Nanobody variants against methylated-DNA--protein-cysteine methyltransferase

The nanobody covers a helix near the N-terminus of its target, methylated-DNA--protein-cysteine methyltransferase, together with a serine-containing loop and the C-terminal end of the chain shown. This surface mixes charged side chains with hydrophobic patches. All structures and effects on binding described here come from computation rather than measurement.

Target sequence: MKDSNELHRQILEVIALIPYGKVATYGQIAKLAGIPKHARLVGYVLKHLDQESSIPWHRVINSQGKISVIRINEKGENIQKQLLADEGIYVLNNKINLKVFSWIP

Starting nanobody: QVQLVESGGGLVQAGGSLRLSCAASGFTFSYALMAWFRRAPGKEREFVAYIYLRIDHTEYTDSVKGRFTISRDHAKNTVSLQMNSLRPEDTAVYYCAKEEVTNSNLYTYWGQGTRVTVSA

Predicted structure:
């Protein structure tokens, strides 16, 4: 079993695969990282990731198409929503149309 | 220490084919995230294709799907881009890239590039 730092790096490597303008679910990332039953670890890694990271964490959403409400800027605005909007991914009521924006690897 | 050396570029007529190769060294090849990018004259460098060698997963930008194929040669530590049905808009300098996660950030190593010119 690889150590936790190696697993975290592999999760980030998979997240880096998500194309510009597309999104993937936590479960999809876990599956591609070889740990399909451990989507919670994906969440843990992203929770502890610097929001200034070049890893496209903003492209990861839950299975219902909803974004996280955790990362809020000083003005009370959702950072993930802003980053997604910059890519043309429209979020309405914290939800994304998965039929349009889901990454299909 | 990472070294990426592209080859196979050239002049080709529209509808033709080229195969680009990237010889890679200085890292564990079988786990790498390898990609091709291109820069057309006056434009920003853009993603073309990647292969994540850990699981042999590939992706392509929409404009090249069905025409380009990224692959690896397990004996030679090379990644190739087979480019078929070439169009003038495919004219660009093509760069081999190796992407790496370090300190929870993504870093990209670039080759020097190989020029592809597609004439009408």
């Amino acid at each position: 079993m690889k150590d936790s730092n190696e697993l975290h790096r592999q999760i980030l490597e998979v997240i880096a695969l998500i194309p510009y303008g597309k999104v993937a679910t936590y479960g999809q990332i876990a599956k591609l990282a070889g740990i399909p039953k451990h989507a919670r670890l994906v969440g843990y890694v992203l929770k502890h990731l610097d929001q200034e990271s070049s890893i496209p964490w903003h492209r990861v959403i839950n299975s219902q198409g909803k974004i996280s409400v955790i990362r809020i800027n000083e003005k009370g605005e959702n950072i993930q929503k802003q980053l997604l909007a910059d890519e043309g991914i429209y979020v309405l009521n914290n939800k994304i149309n998965l039929k349009v924006f889901s990454w299909i690897p | 220490q990472v070294q990426l050396v592209e080859s196979g570029g050239g002049l080709v007529q529209a509808g033709g084919s080229l195969r680009l190769s990237c010889a890679a060294s200085g890292f564990t090849f079988s786990y790498a995230l390898m990609a091709w990018f291109r820069r057309a004259p006056g434009k920003e460098r853009e993603f073309v294709a990647y292969i994540y060698l850990r699981i042999d997963h590939t992706e392509y930008t929409d404009s090249v799907k069905g025409r380009f194929t990224i692959s690896r040669d397990h004996a030679k530590n090379t990644v190739s881009l087979q480019m078929n049905s070439l169009r003038p808009e495919d004219t660009a300098v093509y760069y081999c890239a190796k992407e790496e996660v370090t300190n929870s950030n993504l870093y990209t190593y670039w080759g020097q590039g190989t020029r592809v010119t597609v004439s009408a």

Residues are numbered sequentially along each chain, not by an antibody scheme. Each mutant is made from and compared with the working design, the best design so far, which at first is the starting nanobody.

Mutant 1. V101M replaces a CDR3 valine that rests against target Arg9, Leu12, Glu13 and Ile55. The predicted effect is negative. No reliable pose emerges, so the contacts of Met101 are unknown, but a long, flexible chain may fit this spot less well than compact valine.

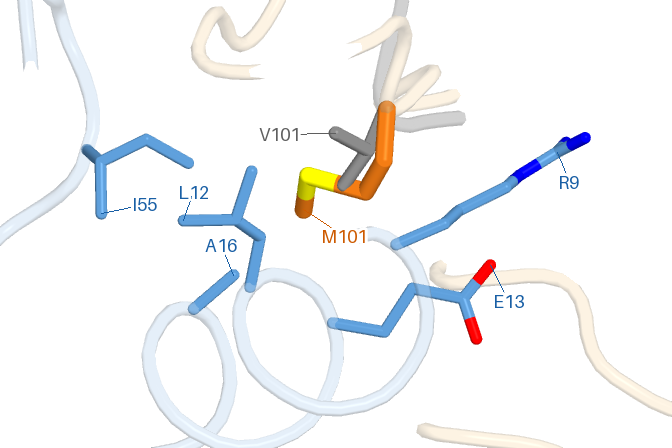
V101M near target Arg9, Leu12, Glu13 and Ile55, with the old side chain in gray, the new one in orange and target residues in blue. Only one of the repeated predictions is pictured each time, with dashes for its possible hydrogen bonds; the text follows the consensus of the predictions, so the two can differ.

Mutant 2. N105T alters a CDR3 asparagine that hydrogen-bonds to target Ser53 and Ser54, including the Ser54 backbone. The replacement is predicted to impair binding. The mutant's placement is uncertain. Threonine is also polar, but probably too short to reproduce the bonds of the amide.

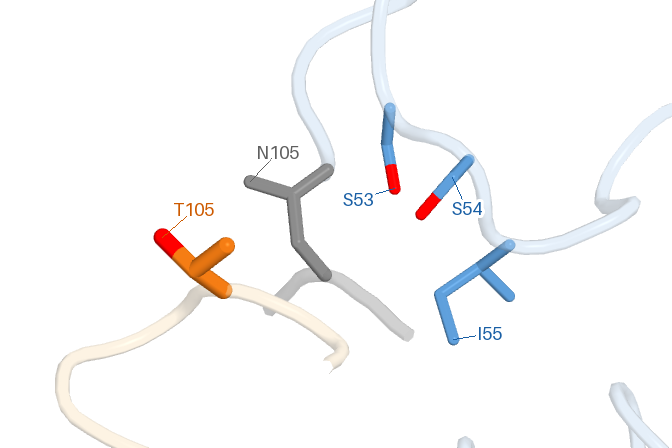
N105T laid onto the earlier pose, beside target Ser53, Ser54 and Ile55.

Mutant 3. H57L changes a CDR2 histidine lying against target Trp103 and Pro105. The predicted effect is strongly positive, and this becomes the working design. Leu57 touches the same partners, which suggests that their largely nonpolar rings are better matched by a hydrophobic side chain than by a polar imidazole.

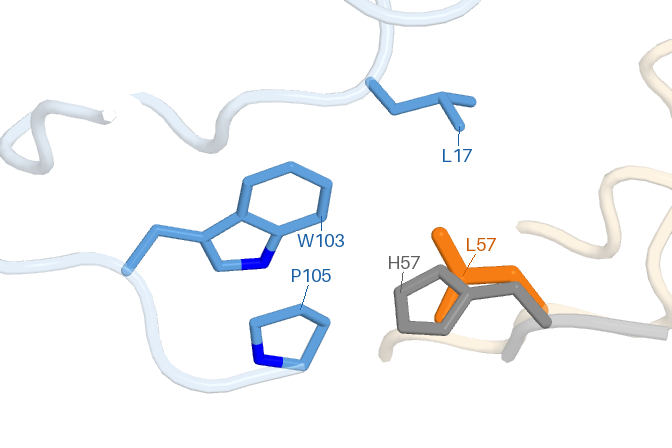
H57L with target Leu17, Trp103 and Pro105.

Mutant 4. Y52R replaces a CDR2 tyrosine that hydrogen-bonds to target Glu13 and leans on both Glu13 and Leu17. It is predicted to impair binding severely. No dependable complex is obtained. Arginine could in principle pair with the glutamate, but it likely cannot substitute for a rigid ring bearing a well-placed hydroxyl.

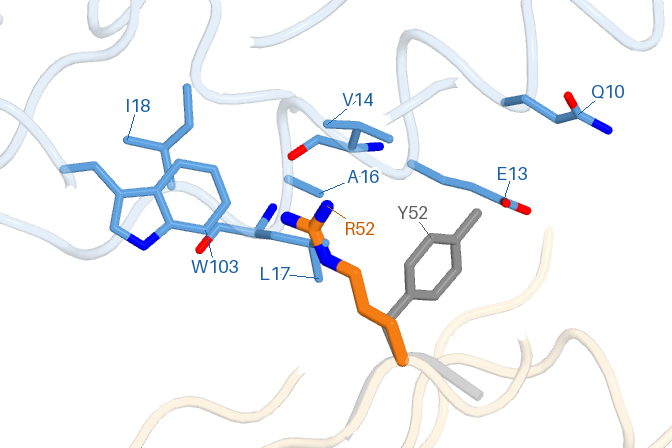
Y52R laid onto the earlier pose, near target Gln10, Glu13, Val14 and Leu17.

Mutant 5. V101R puts arginine in place of the valine, which in the working design contacts target Arg9, Leu12 and Glu13. The predicted effect is strongly negative. The binding geometry is unresolved. Excess length is a plausible cause, perhaps compounded by a positive charge next to target Arg9.

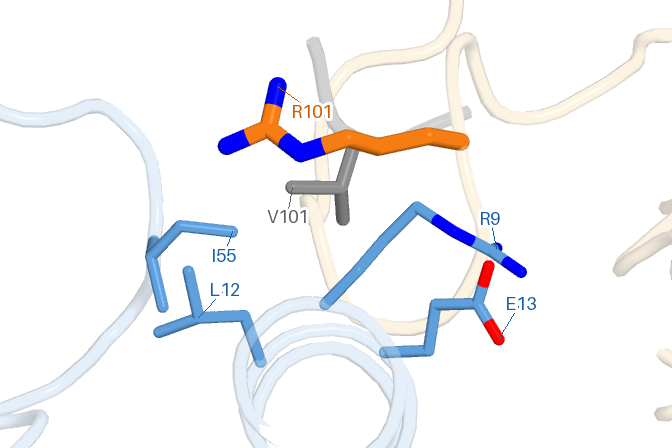
V101R laid onto the earlier pose, near target Arg9, Leu12, Glu13 and Ile55.

Mutant 6. S104N lengthens a CDR3 serine whose contact is a hydrogen bond from its backbone to target Ser53. This is predicted to improve binding and is carried forward with H57L. Asn104 keeps that bond, hydrogen-bonds to target His8 and settles against Leu12 and Leu49. The amide appears to reach a site that serine leaves unused.

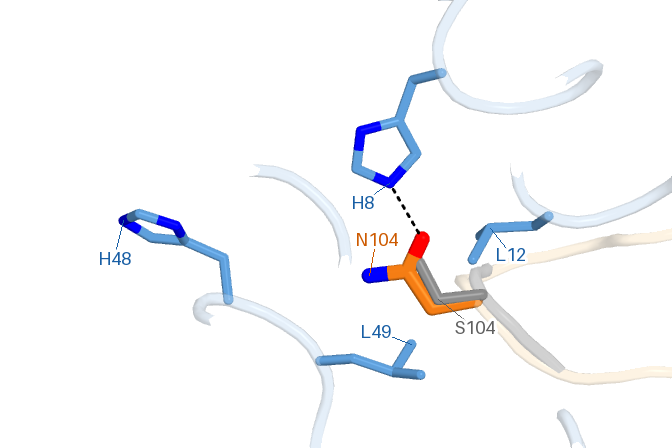
S104N with target His8, Leu12, His48 and Leu49.

Mutant 7. N104L exchanges the new asparagine, which touches target His8, Leu12, Leu49 and Ser53, for leucine. A large negative effect is predicted. The nanobody cannot be placed with confidence. Leucine is similar in size and might suit the target's leucines, but its side chain cannot hydrogen-bond to His8, so polarity probably matters here.

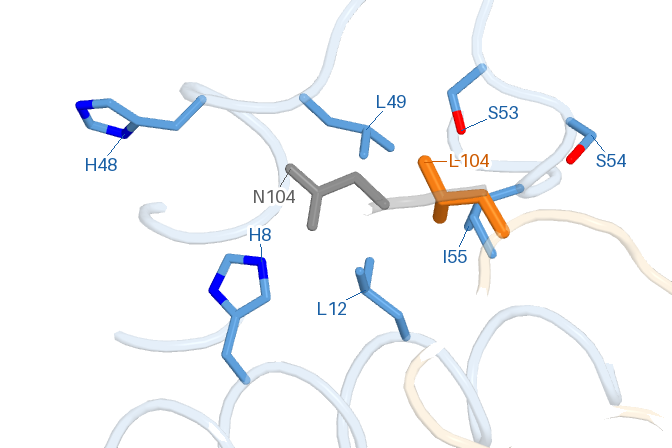
N104L laid onto the earlier pose, near target His8, Leu12, Leu49 and Ser53.

Mutant 8. V101W brings tryptophan to the position where valine meets target Arg9, Leu12 and Glu13. The replacement is predicted to impair binding greatly. No trustworthy pose results, and the likeliest explanation is that the indole needs more room than this face of the helix allows.

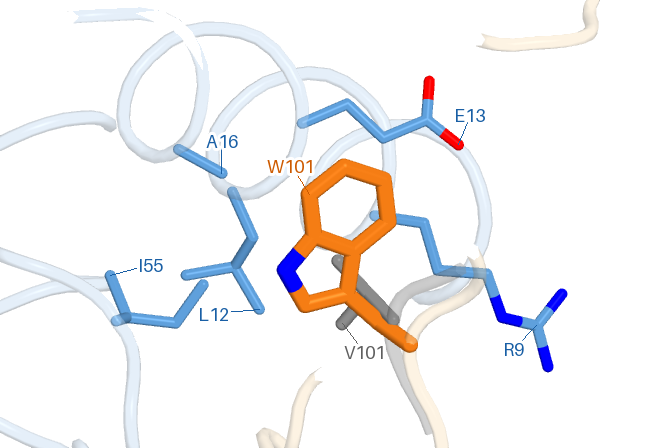
V101W with target Arg9, Leu12, Glu13, Ala16 and Ile55.

Mutant 9. L33H changes the CDR1 leucine that sits against target Leu17. The predicted effect is large and negative. The nanobody adopts a different pose, in which His33 contacts target Lys81 and hydrogen-bonds to Gln82. A polar ring may undermine the original hydrophobic contact, and the new partners evidently do not compensate.

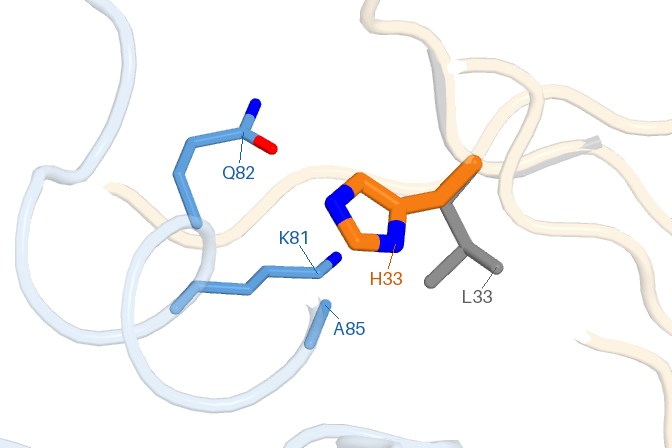
L33H with the old binder laid onto the new pose, near target Lys81, Gln82 and Ala85.

Mutant 10. Y52P substitutes proline for the tyrosine that spans target Glu13 and Leu17. It is predicted to impair binding sharply. The model leaves the arrangement in doubt. Proline offers neither the aromatic surface nor the hydroxyl, and its constrained backbone may also distort CDR2.

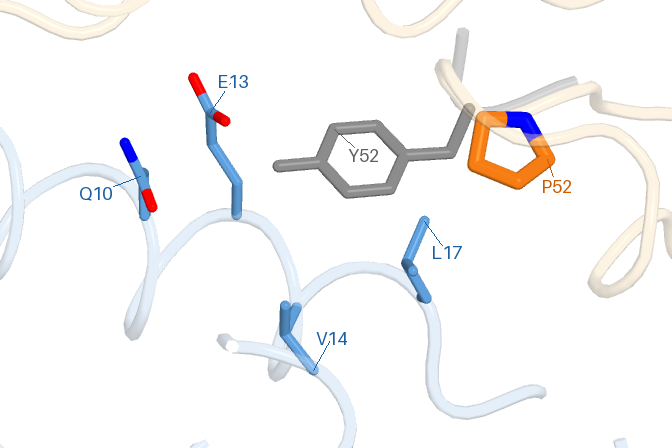
Y52P laid onto the earlier pose, near target Gln10, Glu13, Val14 and Leu17.

Mutant 11. R54N replaces a CDR2 arginine that forms salt bridges with target Glu6 and Glu13 and lies along Gln10. The predicted effect is strongly negative. New contacts cannot be assigned reliably, but short, neutral asparagine presumably lacks both the reach and the charge to link these glutamates.

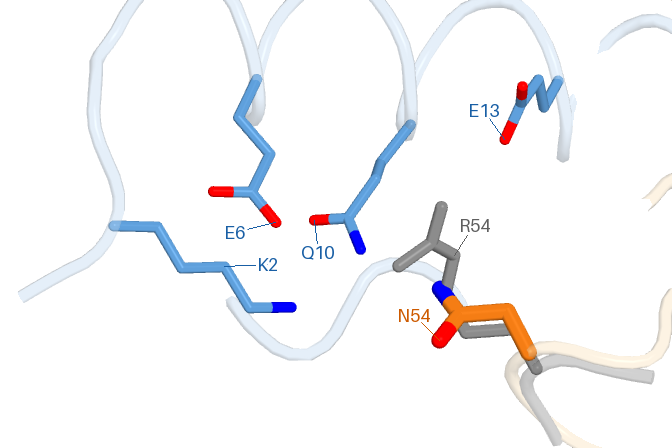
R54N with target Lys2, Glu6, Gln10 and Glu13.

Mutant 12. Y52F keeps the ring that contacts target Glu13 and Leu17 and removes the hydroxyl that bonds to Glu13. This is predicted to impair binding severely. No convincing pose is found. Because only the hydroxyl differs, the result points to its hydrogen bond as a major part of what Tyr52 contributes.

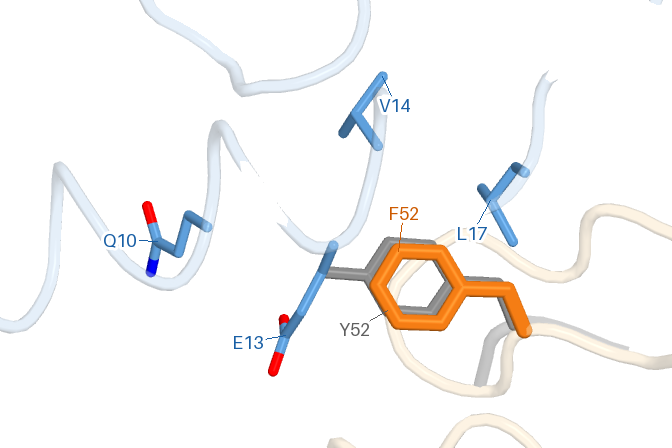
Y52F with target Gln10, Glu13, Val14 and Leu17.

Mutant 13. N104V places valine where asparagine bonds to target His8 and Ser53 and touches Leu12 and Leu49. The predicted effect is negative by a wide margin. The complex is too uncertain to read. As with leucine, a nonpolar side chain gives up the His8 bond, and branching near the backbone may also strain the loop.

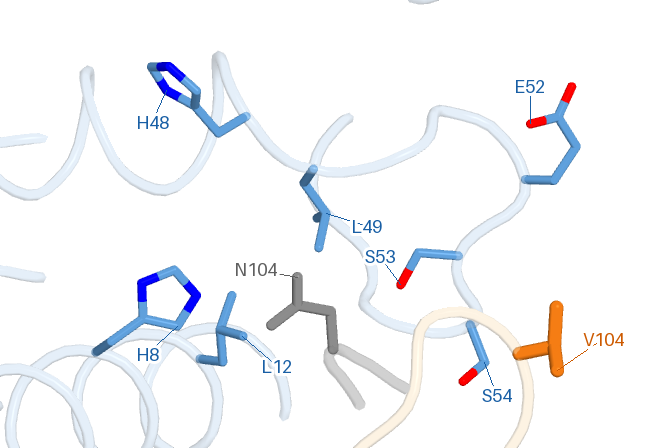
N104V laid onto the earlier pose, near target His8, Leu12, Leu49 and Ser53.

Mutant 14. R54H puts histidine in place of the arginine paired with target Glu6 and Glu13. The replacement is predicted to impair binding greatly. It yields no well-defined binding mode. Histidine is shorter and mostly uncharged at neutral pH, so it probably shares the shortcomings of asparagine here.

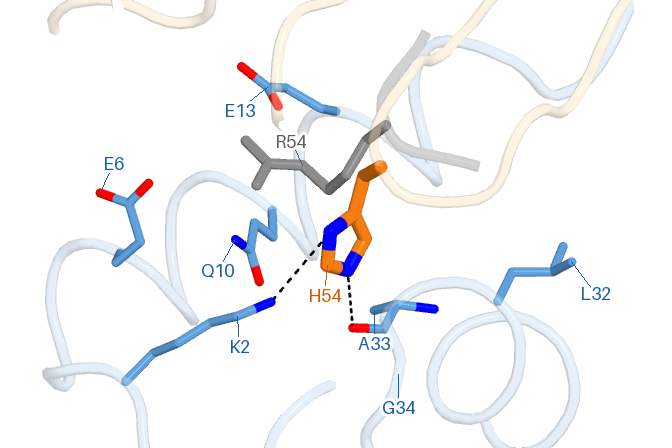
R54H with nearby target residues, including Glu6, Gln10, Glu13 and Leu32.

Mutant 15. Y107R changes a CDR3 tyrosine that has no consistent contact with the target. The predicted effect is positive, and the replacement joins H57L/S104N in the working design. Arg107 has no lasting target partner either, although neighbouring binder Leu106 now touches target Ile55. A small adjustment of the loop is possible, but direct contacts do not explain the gain.

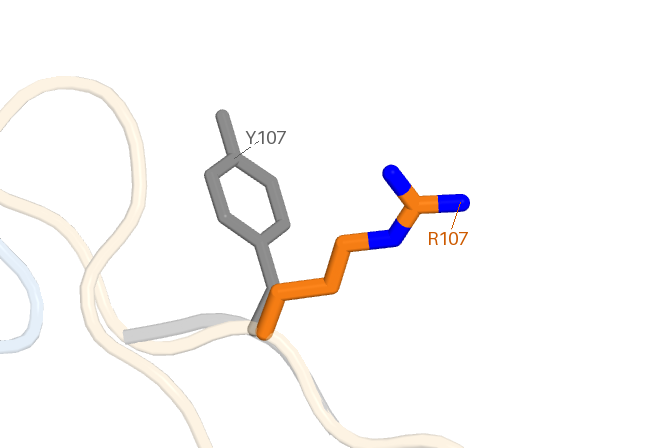
Y107R, with no target residue close enough to be drawn.

Mutant 16. L106Q replaces the CDR3 leucine that nestles against target Ala16 and Ile55 and hydrogen-bonds through its backbone to Ser54. A strongly negative effect is predicted. The mutant's position on the target is unclear. Glutamine could still offer the backbone bond, so a polar amide on a nonpolar patch is the likelier problem.

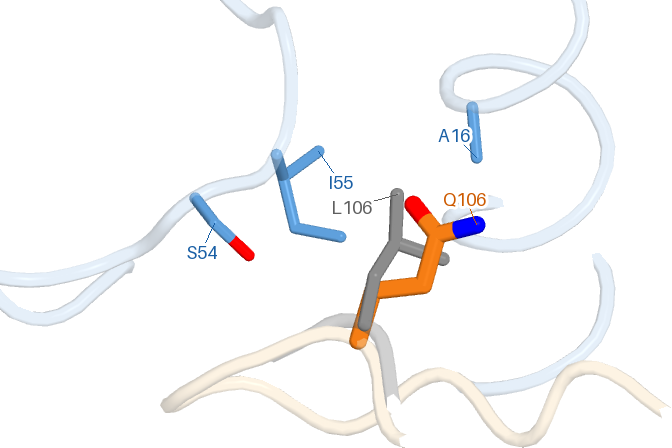
L106Q with target Ala16, Ser54 and Ile55.

Mutant 17. Y50D alters a CDR2 tyrosine that covers target Leu17 and hydrogen-bonds to its backbone. It is predicted to impair binding severely. Asp50 only grazes Leu17. The short carboxylate seems unable to supply either the packing or the bond, and it brings charge to a hydrophobic area.

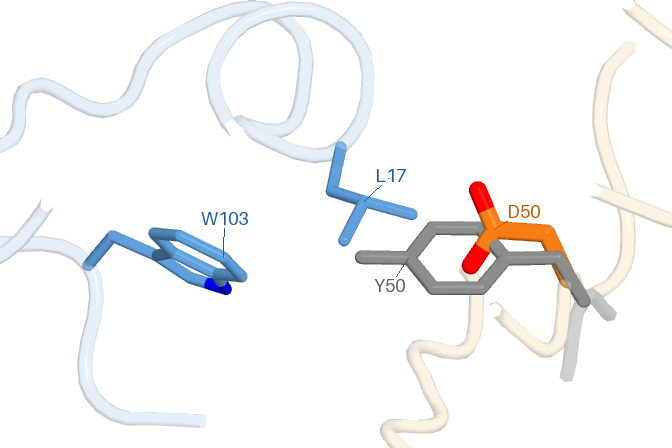
Y50D with target Leu17 and Trp103.

Mutant 18. V101Y sets tyrosine where valine lies against target Arg9, Leu12 and Glu13. The predicted effect is strongly negative. No credible placement emerges. Methionine, arginine, tryptophan and tyrosine differ widely in chemistry but are all larger than valine, so limited space is the simplest common explanation.

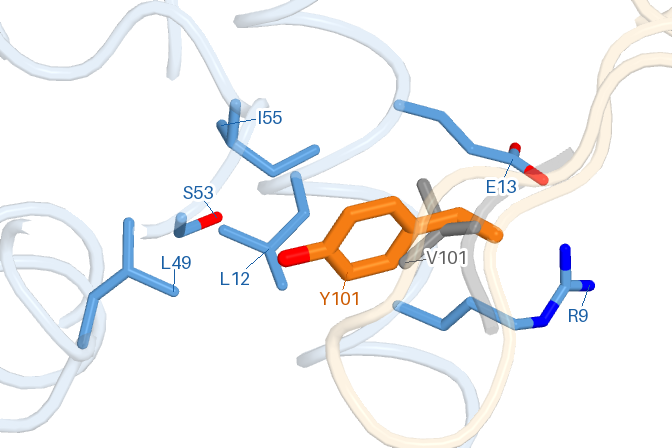
V101Y laid onto the earlier pose, near target Arg9, Leu12, Glu13 and Ile55.

Mutant 19. Y50F removes the hydroxyl from the tyrosine that rests on target Leu17 and bonds to its backbone. This is predicted to impair binding, though less than Y50D does. Phe50 retains the Leu17 packing but loses the hydrogen bond, suggesting that ring and hydroxyl each contribute.

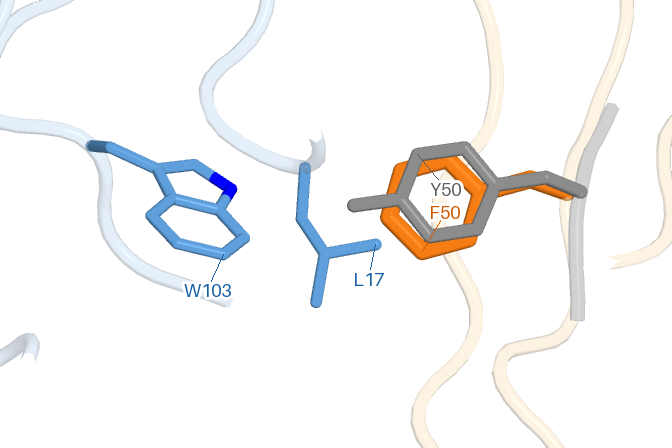
Y50F with target Leu17 and Trp103.

The best design overall is H57L/S104N/Y107R. Together these replacements are predicted to improve binding greatly over the starting nanobody, and the interface is modelled with confidence.

Final nanobody: QVQLVESGGGLVQAGGSLRLSCAASGFTFSYALMAWFRRAPGKEREFVAYIYLRIDLTEYTDSVKGRFTISRDHAKNTVSLQMNSLRPEDTAVYYCAKEEVTNNNLRTYWGQGTRVTVSA

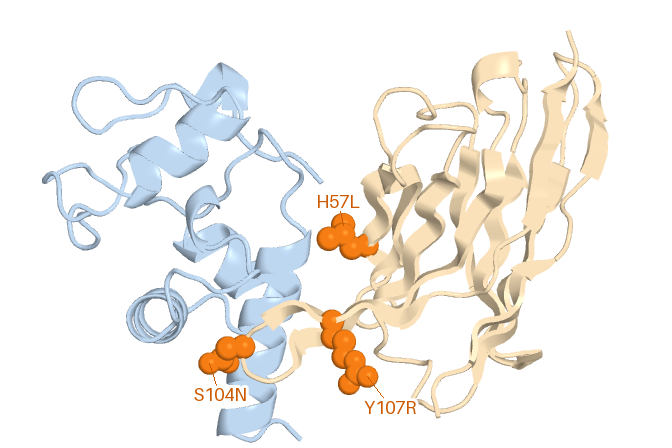
The final complex, with the target in pale blue, the binder in pale orange and the H57L/S104N/Y107R side chains as orange spheres.

On this target, the predictions favor hydrophobic contacts bordered by well-placed polar groups. Along the helix, they favor a long, positive side chain at binder position 54, where arginine pairs with target Glu6 and Glu13, and a compact one at 101, where valine fits against target Arg9, Leu12 and Glu13. Binder Leu33, Tyr50 and Tyr52 gather around target Leu17, with the Tyr50 hydroxyl bonding to its backbone and the Tyr52 hydroxyl to target Glu13.

Against target Trp103 and Pro105, the preference is for nonpolar leucine at binder position 57. Binder Glu59 also bonds to Trp103, but its importance is untested. In CDR3, the models favor asparagine at 104 for target His8, asparagine at 105 for target Ser54, and leucine at 106 for target Ala16 and Ile55. Arginine is preferred to tyrosine at 107 for reasons that remain unclear.

The predictions argue against enlarging binder Val101, putting polar side chains at 33 or 106, making 104 aliphatic, shortening Asn105, or giving up the reach and charge of Arg54. They also disfavor removing the hydroxyl of Tyr50 or Tyr52: even a conservative replacement can be costly when the group it removes makes a hydrogen bond across the interface.